The target is a CcdB family protein from Alphaproteobacteria, a relative of the bacterial toxins that poison DNA gyrase.

Target sequence: MAQYDVWALTEGDWVVDVQSDLLEPANTRVVVPLIAPDPAGRTLQRLNPILKVEADRLLLATQLIGAVRRSDLKRKIGSVSDQADAITAALDMLITGF

The site combines a helix near the target's C-terminus with neighbouring strands and loops. The binder is a 93-residue helical minibinder that lays its second helix across this surface.

Starting design: NKKRKKLREKFLKALEKIYEKFKKRLEENFEELDDDEAEKAFRKAMREAYIAMVAFLGLALDEEVAEEIEKEYEKMAKRIEDLYEEFLKKKNS

The predicted pose of the binder on its target:
Amino acid sequence: MAQYDVWALTEGDWVVDVQSDLLEPANTRVVVPLIAPDPAGRTLQRLNPILKVEADRLLLATQLIGAVRRSDLKRKIGSVSDQADAITAALDMLITGF
Amino acid sequence: NKKRKKLREKFLKALEKIYEKFKKRLEENFEELDDDEAEKAFRKAMREAYIAMVAFLGLALDEEVAEEIEKEYEKMAKRIEDLYEEFLKKKNS
Repeated sequence: MAQYDVWALTEGDWVVDVQSDLLEPANTRVVVPLIAPDPAGRTLQRLNPILKVEADRLLLATQLIGAVRRSDLKRKIGSVSDQADAITAALDMLITGF
Repeated sequence: NKKRKKLREKFLKALEKIYEKFKKRLEENFEELDDDEAEKAFRKAMREAYIAMVAFLGLALDEEVAEEIEKEYEKMAKRIEDLYEEFLKKKNS
């Protein structure tokens, strides 16, 4: 599994793997959920970018970053590595506010 | 206990590895590294430290360990910030 892979979890929720290659916790991955976009556009665009995942447009819920068990990553949906700049900008906004 | 101590040691090693990679980047490339490149390296180090904290919080068995992980992250974030500011001062003096 690679950084920026998109996975469906056990319950069917989709997440982006953001774990760095420098980090080796044995049984977990750090992920950010992908959720349905708010129709009113009330979220911050830098913090919560809309990503294209296959045929879907999904909001990166950066504030909900967390660790999951590797065994909870059930099905690989695809990769958003081509949108890495938007993801790293969102993480930077969460961490430093810039 | 032995598990708690080992988890903390692994986290500190991960943080130190992130710090040393950033420090080495700045020192070995002092003359060639422009402000944009240095900022990207700094942001990357900060992200890697934060992601390490999240990963190790996911392994924490209790709130005391989680608080230690958060405190160690905050100390490392400050060290990374201080190193970056020191680099900028040297670059601009």

At the outset, binder R43, R47 and Y50 meet the target helix, while binder I51 and V54 rest against target V30. All structures and binding outcomes here come from a prediction model, and none has been measured.

## Trial 1: positions 51 and 54

I51->M and V54->A change both helix 2 residues on target V30; the valine also contacts target I65 and G66. Benchmarked against the starting design, the variant ranks far lower for predicted binding. It has no reliable placement on the target. A shorter side chain beside a longer, flexible one may spoil a close hydrophobic fit, though either swap could be responsible.

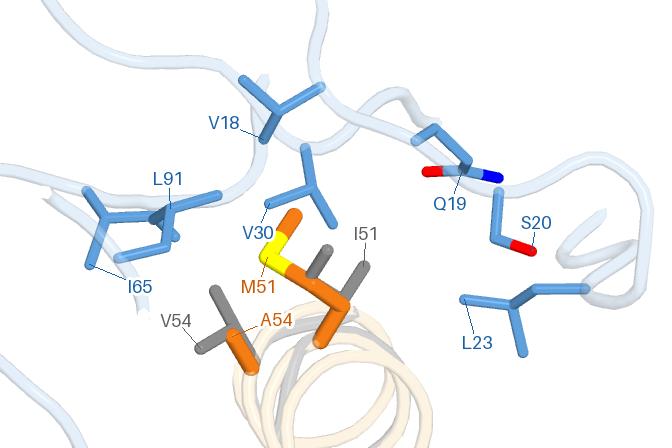
I51->M and V54->A laid onto the earlier pose near target V30, I65 and L91, with old side chains gray, new ones orange and target residues blue. Only one of the repeated predictions is pictured each time, with dashes for its possible hydrogen bonds; a bond that most other predictions lack is treated as absent in the text.

## Trial 2: positions 22 and 39

F22->A in helix 1 and E39->Q in helix 2 replace residues with no persistent target contact. There is reason to expect binding to be neither stronger nor weaker. Neither new residue engages the target, and binder V54 slips off target I65 at no apparent cost. The starting design stays.

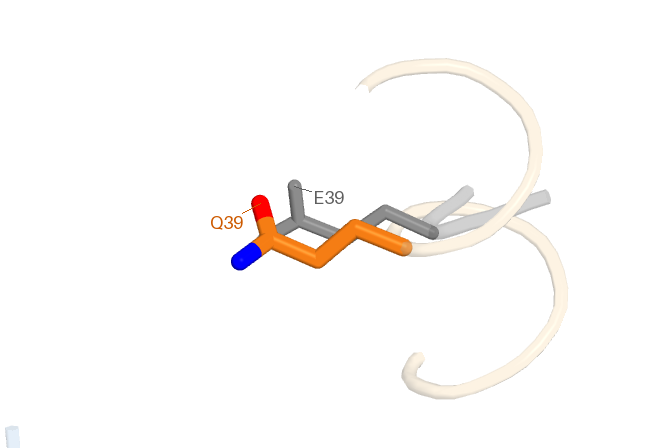
E39->Q, with no target residue near enough to draw.

## Trial 3: positions 52 and 54

A52->N replaces an alanine grazing target L23, and V54->T alters the valine on target V30, I65 and G66. On this prediction, the pair would make binding much weaker. No convincing complex emerges. Two polar groups beside hydrophobic surface may be costly to strip of water, but their effects are not separated.

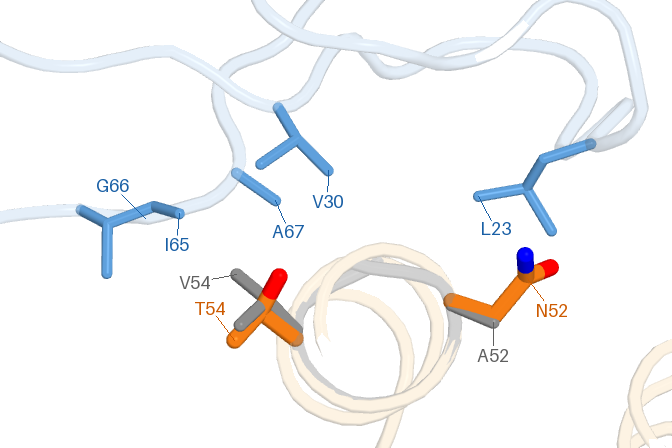
A52->N and V54->T overlaid on the earlier pose, with target L23, V30, I65, G66 and A67.

## Trial 4: positions 46 and 59

M46->F and L59->Q change helix 2 residues that brush target I95 and T28, respectively. The swaps are expected to leave affinity about intact. Binder F46 settles against target I95 and Q59 skims target A26 and T28, but binder R43 and V54 each lose some packing, perhaps cancelling any benefit. Neither swap is kept.

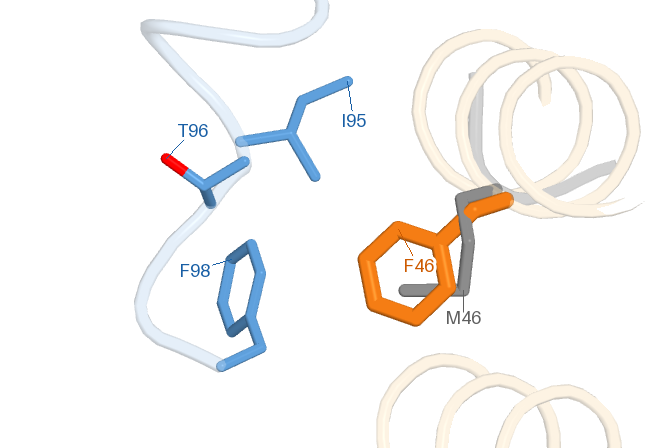
M46->F beside target I95, T96 and F98.

## Trial 5: positions 39 and 59

E39->Q removes a charge that has no lasting target contact, while L59->E adds one where leucine brushes target T28. The predicted outcome is a gain in binding, and this becomes the best design so far.

Binder Q39 and F42 now lie against target F98, and binder M46 reaches target T96, although binder Y50 and V54 release target L94 and I65, respectively. Binder E59 only skims target A26, N27 and T28. Glutamate may suit that polar edge, and since E39->Q brought no gain in trial 2, I suspect L59->E or the combination.

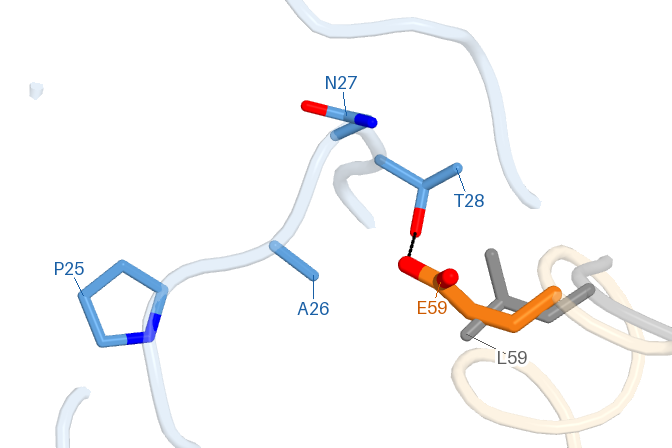
L59->E beside target P25, A26, N27 and T28.

## Trial 6: positions 10 and 47

K10->M changes a helix 1 lysine grazing target E24. R47->I replaces an arginine that lies along target T88, L91 and I95 and forms a salt bridge with D92. With both swaps, modelled binding drops sharply. Binder M10 is out of contact, and I47 touches target L91, D92 and I95 but cannot pair with the aspartate's charge. The lost salt bridge is the likeliest cause.

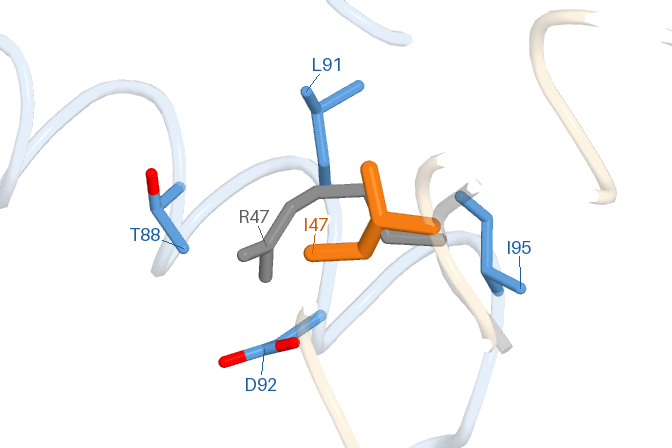
R47->I against target T88, L91, D92 and I95.

## Trial 7: positions 39 and 54

Q39->K changes the glutamine on target F98, and V54->T the valine on target V30 and G66. Against the best design so far, the variant ranks about equally for predicted binding and is not adopted. Both positions keep their partners, and binder R43 gains a hydrogen bond to the backbone of target F98. Threonine probably fits because it is shaped like valine. That casts suspicion on A52->N in trial 3, although the background differs.

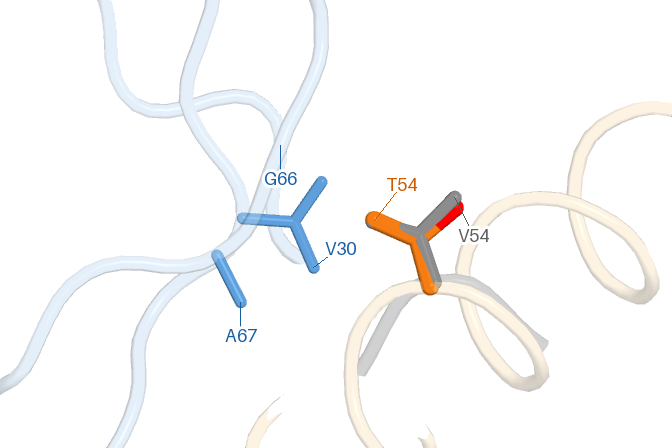
V54->T next to target V30, G66 and A67.

## Trial 8: positions 10 and 50

K10->R alters the lysine near target E24, and Y50->I removes a ring that now spans target I65 and I95. There is reason to expect much weaker binding. Binder R10 merely brushes target P25 and A26, while I50 retains only target I95. Isoleucine seems too short to bridge the target's loop and helix, though the swap is not tested alone.

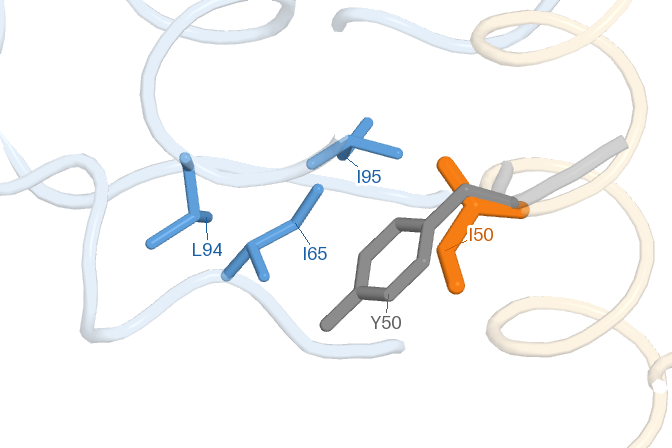
Y50->I with target I65, L94 and I95.

## Trial 9: positions 43 and 55

R43->K replaces an arginine that contacts target F98 and forms a salt bridge with D92. A55->F enlarges an alanine just within reach of target Q19, L23, T28 and V30. On this prediction, the swaps would make binding stronger, and both are carried forward.

Binder F55 packs against all four of those residues plus target A26. Binder K43 trades the salt bridge for a hydrogen bond to the backbone of target F98, and binder M46 adds target I95. The ring filling an underused hollow is the most plausible explanation, but the lysine may contribute.

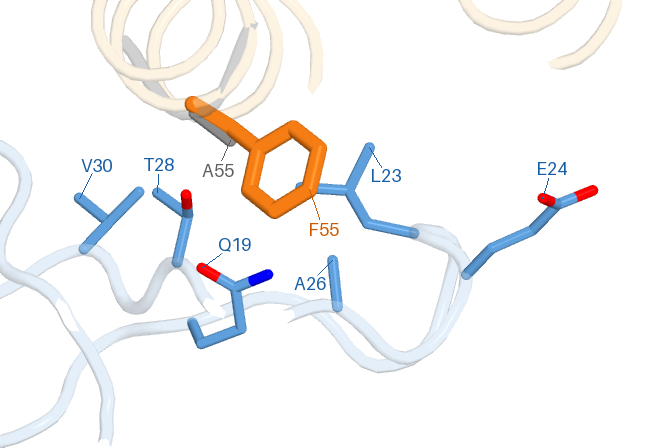
A55->F among target Q19, L23, E24, A26, T28 and V30.

## Trial 10: positions 65 and 79

V65->A and R79->K change binder helix 3 residues that do not engage the target. They are expected to leave affinity much as it is, and are not kept. Both remain off the interface, which probably explains the result, although binder Y50 regains target L94.

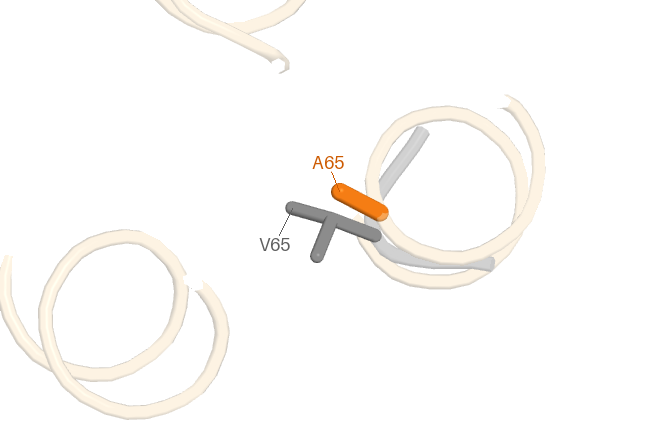
V65->A, with no target residue within drawing range.

## Trial 11: positions 8 and 85

R8->I in helix 1 and E85->K in helix 3 replace charged residues without a regular target partner. The computed outcome is no real change in binding. Neither replacement finds a partner, so charge here seems to matter little.

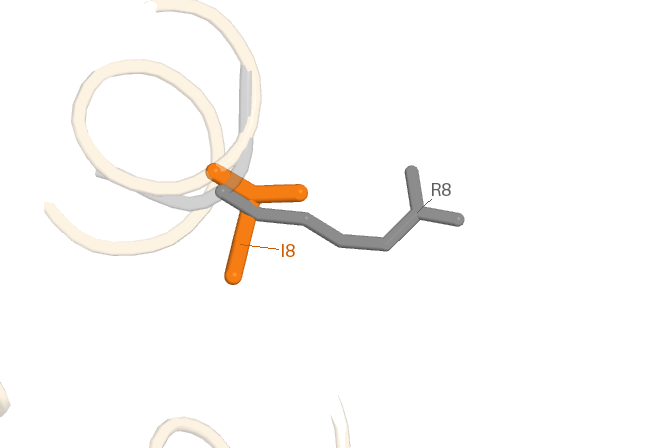
R8->I, with no target residue close enough to show.

## Trial 12: positions 39 and 55

Q39->E restores the acid at the position touching target F98. F55->K replaces the ring lodged among target Q19, L23, A26, T28 and V30. Binding falls steeply, according to the model, which no longer places the binder with confidence. Putting a charge into a largely nonpolar hollow is probably the main cost, with the reversal at 39 possibly adding to it.

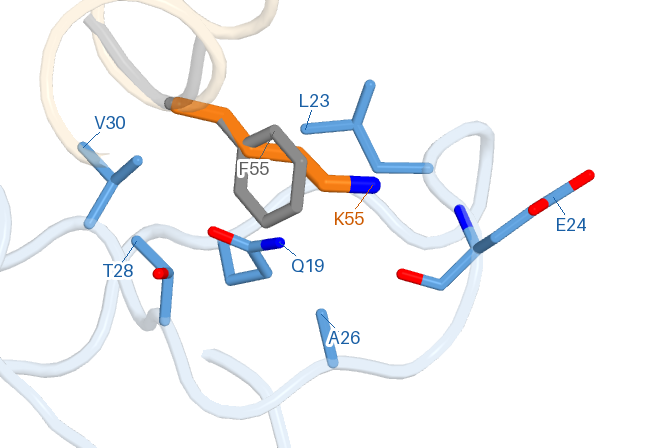
F55->K superimposed on the earlier pose, near target Q19, L23, A26, T28 and V30.

## Trial 13: positions 17 and 38

K17->Y in helix 1 and A38->G in helix 2 alter residues with no sustained target contact. Compared with the best design so far, the variant ranks about level for predicted binding. Binder Y17 reaches target L22 while G38 stays clear. The contact may be too peripheral to help, or glycine's helix-loosening tendency may offset it.

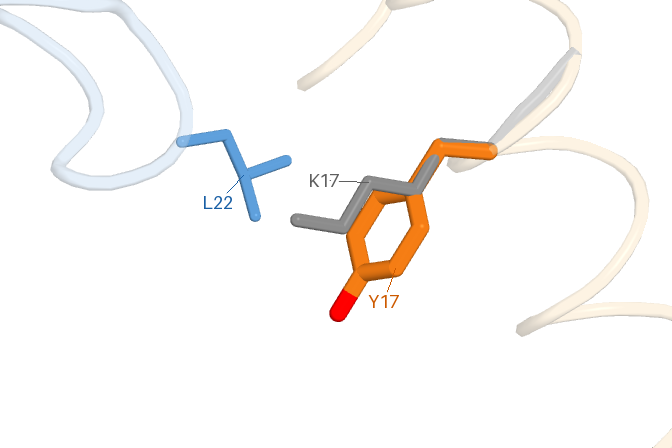
K17->Y beside target L22.

## Trial 14: positions 17 and 36

K17->Y now comes with D36->E in helix 2; neither original residue holds on to the target. There is reason to expect essentially unchanged binding. Binder Y17 again meets target L22, and binder E36 makes no stable contact. With glycine absent, the simpler reading is that the tyrosine adds little, and it is not retained.

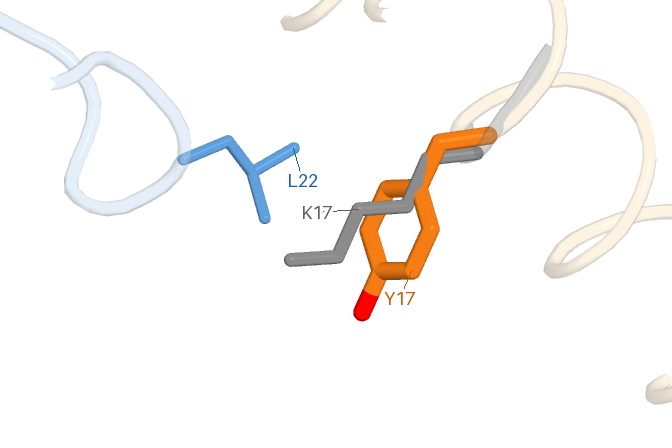
K17->Y in this variant, with target L22.

## Trial 15: positions 47 and 59

R47->F replaces the arginine on target T88, L91, D92 and I95. E59->L removes a glutamate that, in the best design so far, rests against target T28 and hydrogen bonds to it. On this prediction, binding would be far weaker. No dependable pose remains. Neither hydrophobic replacement can supply the salt bridge or hydrogen bond, and together with trial 6 this suggests that nonpolar bulk is not enough at 47.

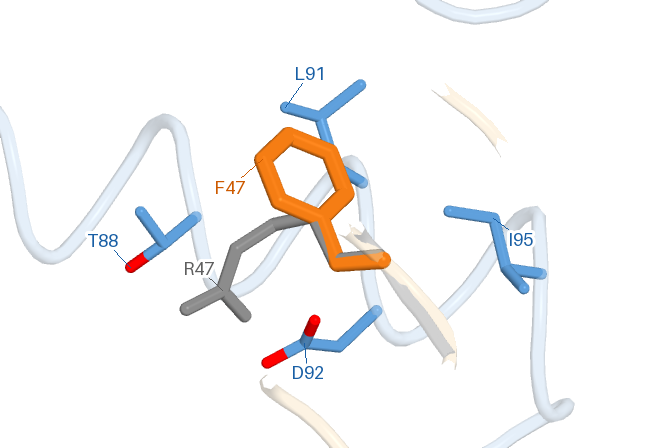
R47->F laid onto the earlier pose, with target T88, L91, D92 and I95.

## Trial 16: positions 36 and 65

D36->E and V65->A combine two binder swaps at positions lacking stable target contacts. They are expected to leave affinity roughly intact. Both new residues stay off the target, consistent with trials 10 and 14.

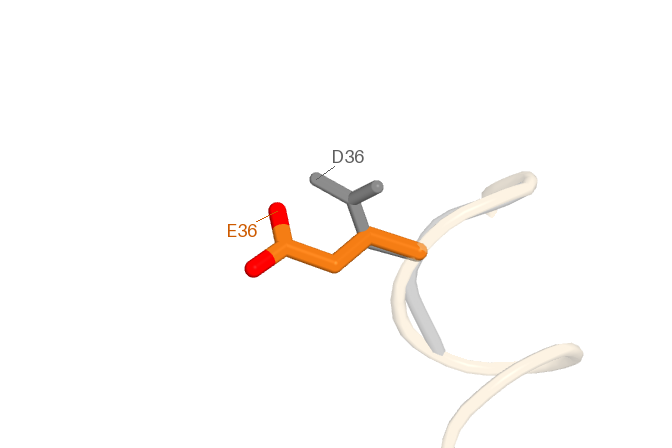
D36->E, with no target residue nearby to draw.

## Trial 17: positions 52 and 56

A52->L and F56->L change two helix 2 residues that lightly touch target L23. The predicted outcome is a loss of binding, though not a drastic one. Binder L52 presses on target L23, while L56 loses contact. Binder Y50 and V54 recover target L94 and I65, respectively, but binder F55 comes away from target Q19 and V30. The larger residue at 52 may nudge that ring out of its hollow, although F56->L could also matter.

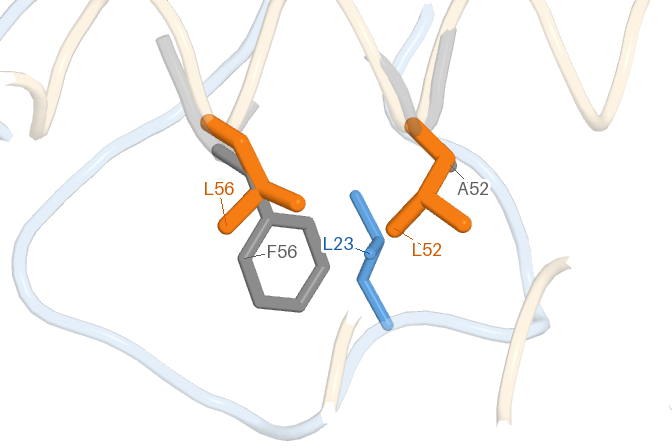
A52->L and F56->L around target L23.

## What the target wants

The best design overall comes from trial 9 and carries E39->Q, R43->K, A55->F and L59->E. Its predicted binding ranks far above the start, with a confidently modelled interface.

Final design: NKKRKKLREKFLKALEKIYEKFKKRLEENFEELDDDEAQKAFKKAMREAYIAMVFFLGEALDEEVAEEIEKEYEKMAKRIEDLYEEFLKKKNS

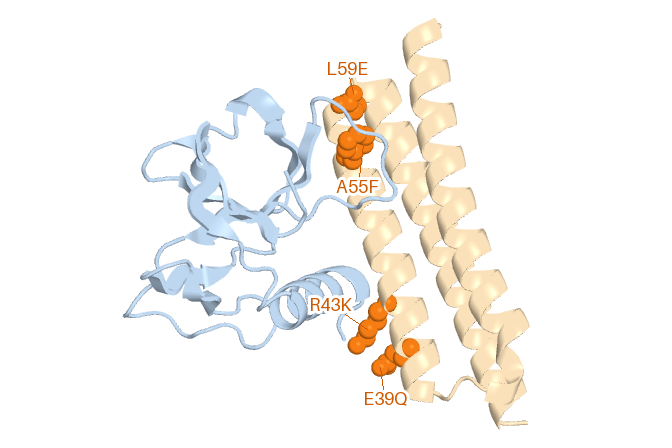
The final complex, with the target pale blue, the binder pale orange and side chains that differ from the start as orange spheres.

The predictions favor an interface carried by binder helix 2. At its centre, they favor arginine at 47 to pair with target D92, an aromatic ring at 50 spanning target I65 and I95, and branched side chains at 51 and 54 over target V30, with threonine tolerated at 54 in one setting. Phenylalanine at 55 suits the hollow between target L23 and V30. At the ends, they favor glutamate at 59 beside target T28, and binder Q39, F42 and K43 around target F98, with lysine also acceptable at 39.

Because the swaps come in pairs, individual assignments remain inferences. Still, the predictions argue against hydrophobic replacements at 47, smaller residues at 50 or 54, lysine at 55 and enlarging the alanine at 52. Swaps away from this face offer little predicted benefit.